# A minibinder interface on a carboxypeptidase regulatory-like domain

The target was a carboxypeptidase regulatory-like domain-containing protein from Pirellulaceae, or possibly one domain of it. Its binding site was built mostly of strands, with adjoining loops and a little helix.

Target sequence: MLGCDSGPSLAQVTGTVTYQGKPLDKGTIVFEVSGTRSAFGTIENGQIVDVSTFKSGDGAPTGEARVAVNSYDDGGASVQQASPDGQNAPGGASRMVVGKSLIPAKYSNPATSDLQVTIQPGKNVVELDLAP

Starting minibinder, 93 residues: QELFTFRIMMRFKDEENEKFFEKILKEYGLKLKFNTLTITVPKSRKKKMENLLKGIIPLNGGSATIVNLIHASSEMLELFARLLANAVKAANQ

Co-folded model of the target and the binder:
């Protein structure tokens, strides 16, 4: 019998996110399996892509995942470098870009979102419909 | 003595950036666990903490948020970590 690696088992995760029946234009999704490192994915035109735990595209830990979602109208909760001579933020200081949320705040917290999925070995297709 | 908790879940480019960020937070006695910073305050200080954080992270009235740090430079990571730490320190004064 061959020995196994002790690292977490990862599985591919894709799918869709809708809000009020329409594809969520953009955002970040989190898959939190207890006792493991959380996985993050990108939402583009309602599609969940690039779900990553340790490196780009490696998937999410298997198990029962609580889900969280952020979506903002200006690219969201990202830290961007501002340059006084640069292209996008001439104010001269580095800062967070903070936009208006496109979805209810409860979805940003796995404990309050009421979103849960089971991630199994192999390929997982997740369909989430967020209510107002 | 009731408590209120804020959670900041952060997506880092790689393990190196995460460890760098964690190191800065540790200078202020803050712990990062699985990409998450948990800030706990007495409920009486919830509003103060909210006001201090709203200029740094997009809380939008909630108790948790997700921050995408994949594109952050080392300088931006350091600034962000120090802004968070200073907000926690100020809320406790």
């Amino acid at each position: 019998m061959l020995g196994c690696d002790s690292g977490p088992s990862l599985a591919q995760v894709t799918g869709t996110v809708t809000y009020q029946g329409k594809p969520l234009d953009k955002g970040t999704i989190v898959f939190e399996v207890s006792g493991t490192r959380s996985a993050f994915g990108t939402i583009e035109n309602g599609q969940i892509v690039d779900v990553s735990t340790f490196k780009s595209g490696d998937g999410a830990p298997t198990g029962e995942a609580r889900v969280a979602v952020n979506s903002y109208d200006d690219g969201g909760a990202s830290v961007q470098q501002a340059s006084p001579d640069g292209q996008n933020a001439p104010g001269g200081a580095s800062r967070m870009v903070v936009g208006k949320s496109l979805i209810p705040a409860k979805y940003s917290n796995p404990a309050t979102s009421d979103l849960q999925v089971t991630i199994q070995p192999g390929k997982n297709v997740v369909e989430l419909d967020l209510a107002p | 003595q009731e408590l209120f908790t804020f959670r900041i879940m952060m997506r880092f480019k790689d393990e190196e950036n995460e460890k760098f960020f964690e190191k800065i937070l540790k200078e202020y006695g803050l712990k990062l666990k699985f990409n998450t910073l948990t800030i706990t305050v007495p409920k009486s200080r919830k509003k103060k903490m909210e006001n201090l954080l709203k200029g740094i992270i997009p809380l939008n009235g909630g108790s948790a948020t997700i921050v995408n740090l994949i594109h952050a430079s080392s300088e931006m990571l350091e600034l962000f970590a120090r802004l968070l730490a200073n907000a926690v320190k100020a809320a406790n004064q």

All structures and changes in binding described here were predicted by computation, and none was observed experimentally. Each design mutated the best sequence so far, called the parent sequence, and mutated positions always belong to the binder.

## The third strand and the loop after it

The first design changed L to R at position 69, a loop residue with no lasting target contact. Predicted affinity was far lower. The arginine found no partner either, but the binder shifted, and its R11 lost its bonds to target F40 and D50. The local contacts did not explain the shift.

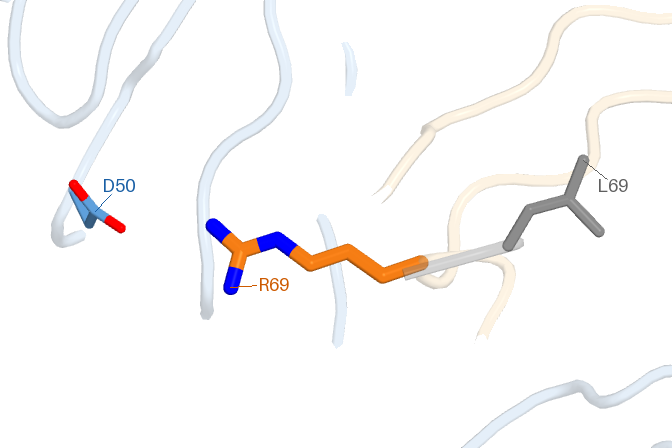
L to R at position 69 near target D50, with the old binder overlaid on the new pose, the old side chain gray, the new orange and the target blue. In every panel, a dashed line is a polar contact in that particular model; the text follows the consensus of the predictions, so the two can differ.

The next design combined I to V at position 66 with L to N at position 69. Unlike L69, binder I66 was well engaged, lying against target T28, V30, F40, A68, V69 and N70 and hydrogen bonding through its backbone to N70. Predicted affinity decreased. The binder moved, its V66 held no stable contact, and its N69 only grazed target V79. Lost packing was a plausible cause, though either mutation could have contributed.

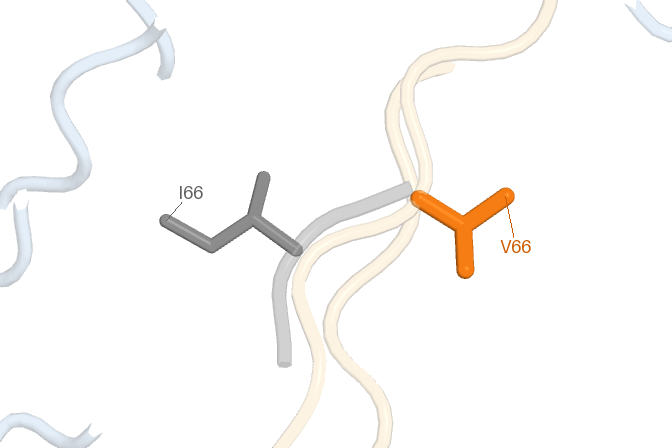
I to V at position 66, with the old binder overlaid on the new pose.

## The first strand and the contacting loops

M to F at position 9 came with G to S at position 62. The methionine, on the first strand, had rested on target P110, while the loop glycine skimmed target A105. The predicted effect was positive, and this became the parent sequence. Binder F9 kept P110 and added target V30, E32 and F40, while S62 lightly met target A105, S108 and N109. The ring probably filled a largely nonpolar patch better than flexible methionine, but neither mutation was tested alone.

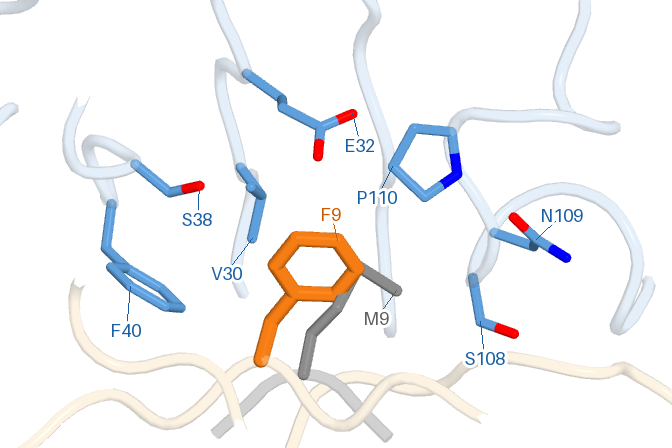
M to F at position 9, with target V30, E32, F40 and P110.

Changing R to L at position 7 replaced a residue that formed a salt bridge with target E32 while sitting near the like charge of target R66. Predicted affinity was lower. Leucine made no persistent contact, suggesting that the salt bridge had been worth more than any repulsion cost.

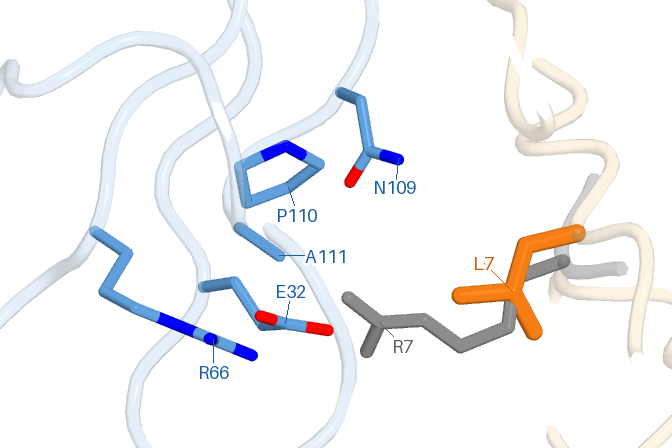
R to L at position 7, with target E32, R66 and P110.

F to D at position 34 altered a loop residue lying against target G35, T36 and R37. Predicted affinity increased, and the mutation joined F9 and S62 in the parent sequence. Aspartate kept contact only with target R37. A carboxylate probably suited that positive neighbor better than a hydrophobic ring did, although no salt bridge appeared.

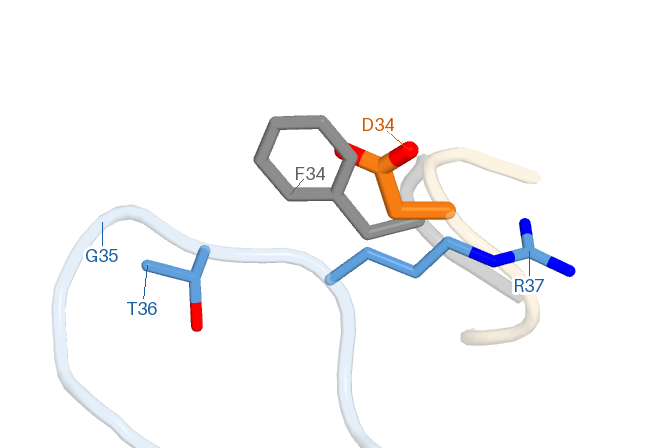
F to D at position 34, with target G35, T36 and R37.

## The third helix and the segment leading into it

One design paired E to K at position 75 with F to L at position 80, both in the third helix. The glutamate had no regular partner, whereas the phenylalanine leaned on target V79 and M96. Predicted affinity was essentially unchanged, so the parent sequence stayed. Lysine remained unengaged and leucine only brushed M96, hinting that the ring's packing contributed little.

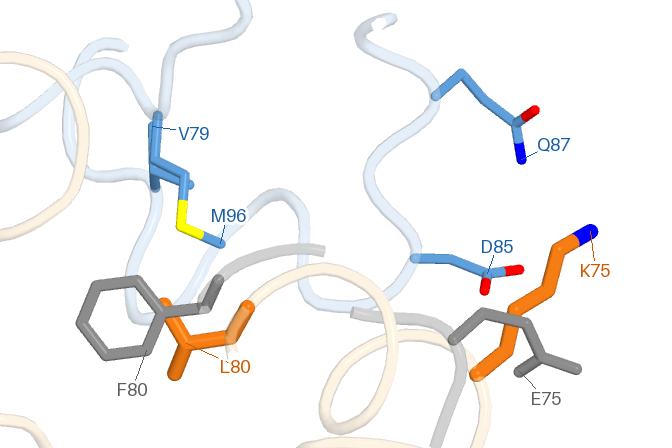
F to L at position 80 and E to K at position 75, with target V79, D85, Q87 and M96.

F to M at position 80 then replaced the same ring, beside target V79 and M96, as a single mutation. The predicted effect was neutral. Methionine retained only M96, again suggesting that this position did not need an aromatic side chain.

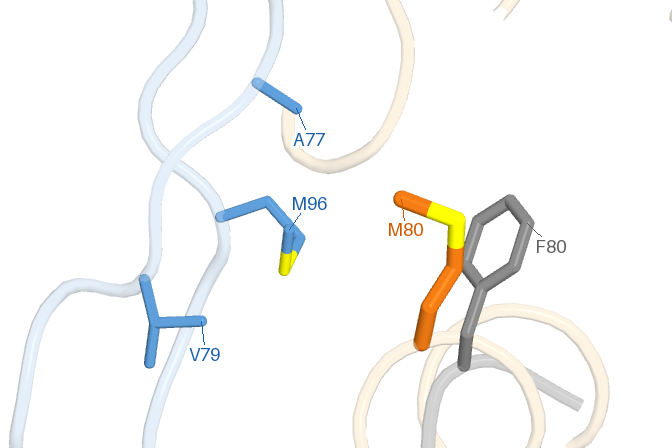
F to M at position 80, with target A77, V79 and M96.

T to A at position 65 accompanied L to D at position 79. The threonine had just reached target S108, and the leucine had rested on target S94. Predicted affinity held about level. Alanine still grazed S108, which binder I66 now contacted too, and aspartate skimmed target A93 and S94. Both mutated positions seemed peripheral.

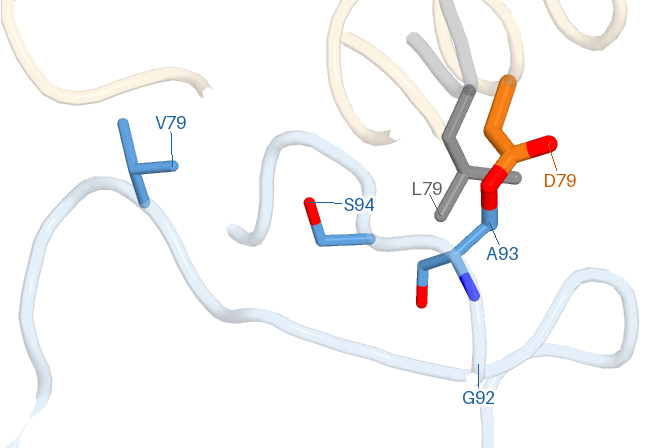
L to D at position 79, with target V79, G92, A93 and S94.

Next came A to F at position 72, a loop site without a stable target contact. There was no real change in predicted affinity. The ring settled against target A77, V79 and M96, so extra contact on this patch was evidently not enough to help.

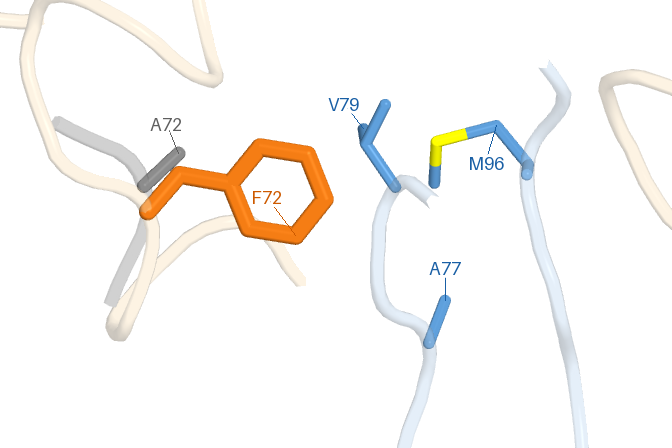
A to F at position 72, with target A77, V79 and M96.

N to D at position 68 was combined with L to N at position 83. The original asparagine had lightly touched target T28 and A77, and the leucine had lain against target S94. Predicted affinity remained similar. Binder D68 hydrogen bonded to T28, and binder N83 to the backbone of S94, perhaps only repaying the cost of shedding water. None of these neutral mutations was carried forward.

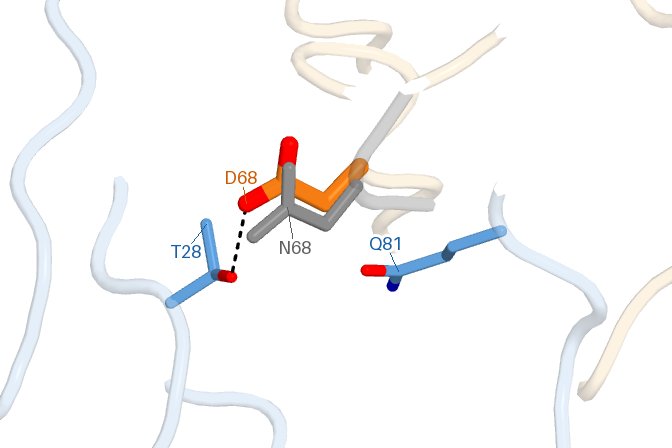
N to D at position 68, with target T28 and Q81.

## Strand contacts and flanking positions

I to V at position 66 was now made alone. In this parent sequence, the isoleucine sat against target T28, V30, A68, V69 and N70. The predicted effect was negative. Valine kept the backbone hydrogen bond to N70 and touched target F40, but lost A68 and V69. Being one carbon smaller, it probably left the recess underfilled.

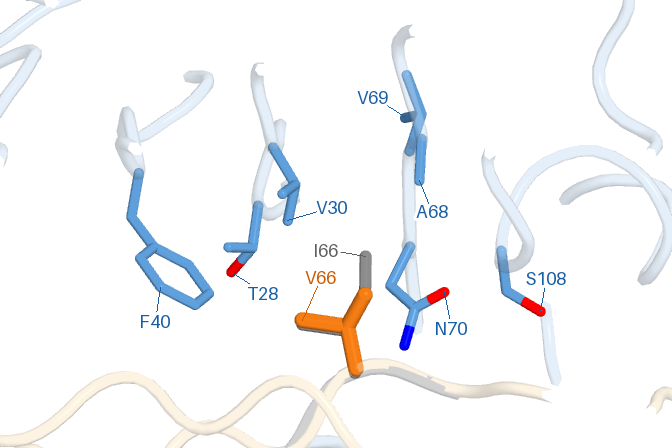
I to V at position 66, with target T28, V30, F40, A68, V69 and N70.

R to K at position 11 came with G to D at position 55. The arginine had stretched over target F40 and G41, hydrogen bonded to T42 and the D50 backbone, and formed a salt bridge with D50. The glycine had grazed target R95 and M96. Predicted affinity decreased sharply. Lysine kept only F40, and aspartate merely brushed R95. Lysine preserves the charge but lacks arginine's flat array of hydrogen bond donors, which likely mattered, though a cost from the aspartate could not be excluded.

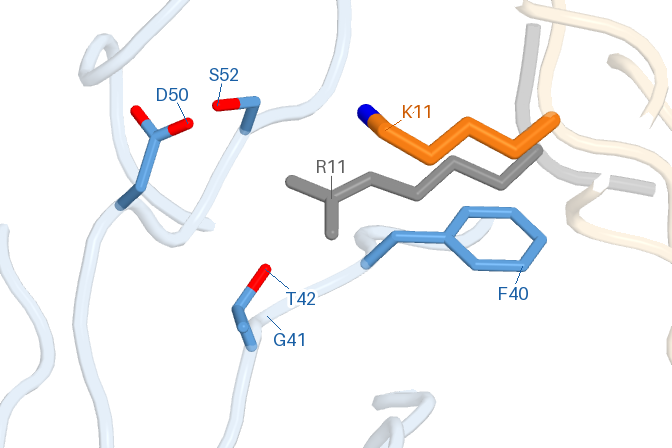
R to K at position 11, with target F40, G41, T42, D50 and S52.

E to K at position 75, on its own, reversed a charge that had no lasting target partner. Predicted affinity was about the same. Lysine found no partner either, as would fit a position outside the interface.

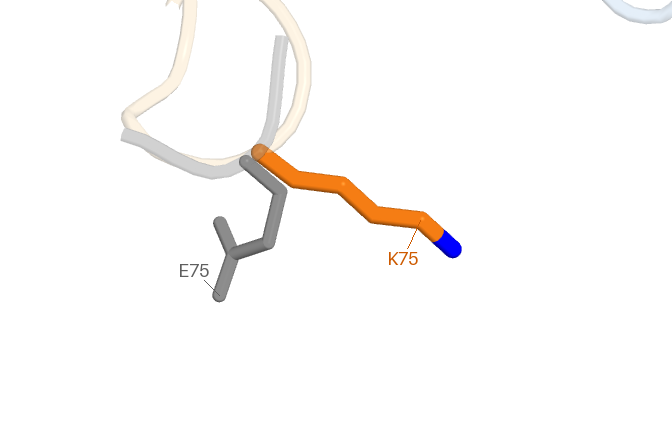
E to K at position 75, with no target residue near enough to draw.

Another design joined R to I at position 7 with L to I at position 79, replacing the salt bridge partner of target E32 and the leucine beside target S94. Its predicted affinity was lower. Binder I79 still met S94, but I7 made no stable contact, and binder F9 also lost E32. As with leucine at position 7, the missing salt bridge was the likeliest cause.

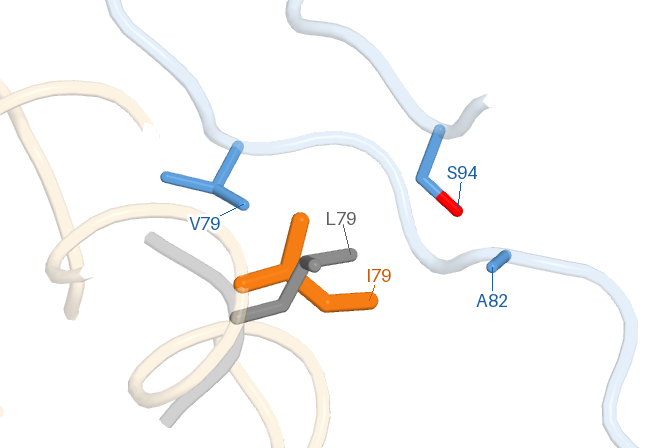
L to I at position 79, with target V79, A82 and S94.

G to L at position 55 was paired with F to L at position 80. The glycine had skimmed target R95 and M96, and the ring had contacted target V79 and M96. Together they had a neutral predicted effect and were not kept. Binder L55 grazed M96 while L80 rested on it, so this edge appeared tolerant of different nonpolar shapes.

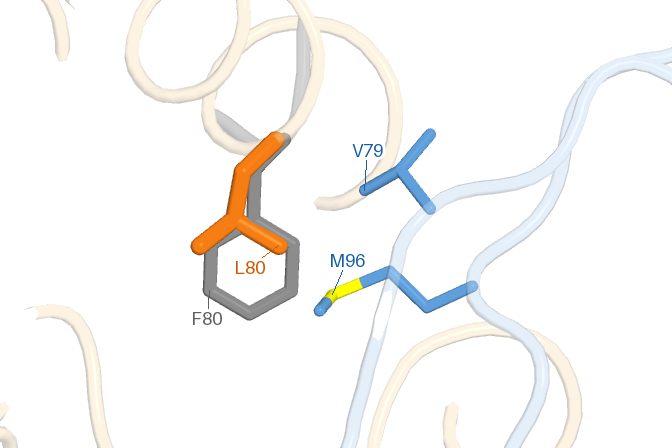
F to L at position 80, with target V79 and M96.

I to F at position 56 came with I to Y at position 66. The first isoleucine had only brushed target M96, while the second occupied the recess around target T28, V30, A68, V69 and N70. The predicted effect was strongly negative. The binder shifted, and its Y66 met target T28, F40 and N70 but lost V30, A68, V69 and the backbone hydrogen bond. Binder F56 lightly touched target M96 and V98. Tyrosine was probably too bulky, although its effect was not isolated.

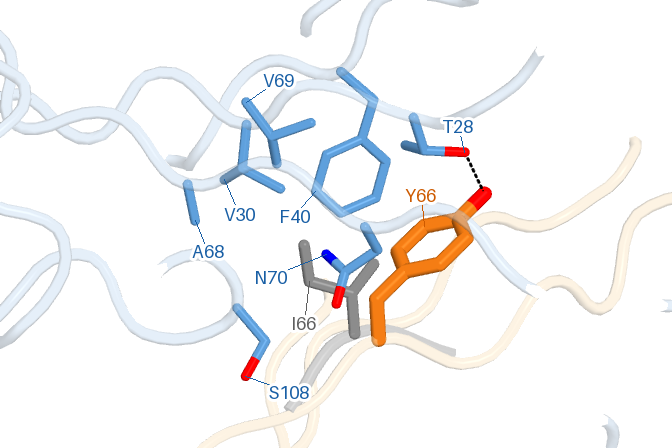
I to Y at position 66 among target T28, V30, F40 and N70, with the old binder overlaid on the new pose.

## The whole interface

The best design carried M to F at position 9, F to D at position 34 and G to S at position 62. Its predicted affinity was far higher than that of the starting binder, and its interface was modelled with confidence.

Final sequence: QELFTFRIFMRFKDEENEKFFEKILKEYGLKLKDNTLTITVPKSRKKKMENLLKGIIPLNGSSATIVNLIHASSEMLELFARLLANAVKAANQ

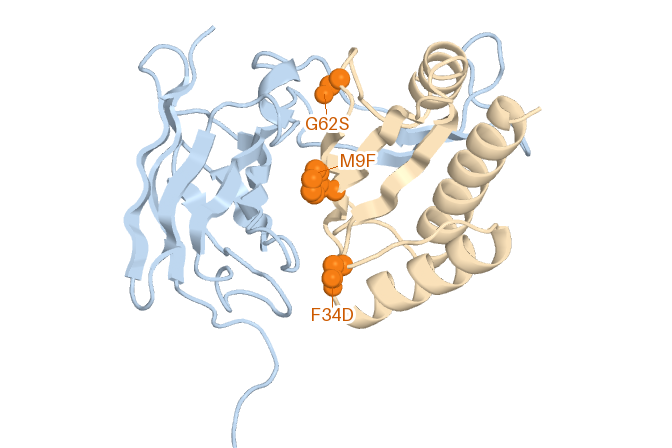
The final complex, with the target pale blue, the binder pale orange and side chains that differ from the start as orange spheres.

The predictions favored an interface carried by the binder's first and third strands. They preferred isoleucine at position 66, against target V30, A68 and V69, and arginines at positions 7 and 11, facing target E32 and D50 respectively. They also favored aspartate at position 34 beside target R37, and the combination of phenylalanine at position 9, on target V30, F40 and P110, with serine at position 62, which hydrogen bonded to target N109 in the final model.

The changes to avoid were a smaller or much bulkier residue at position 66, aliphatic residues at position 7, arginine at position 69 and probably lysine at position 11. The third helix tolerated varied side chains, but new contacts in and around it brought no predicted gain.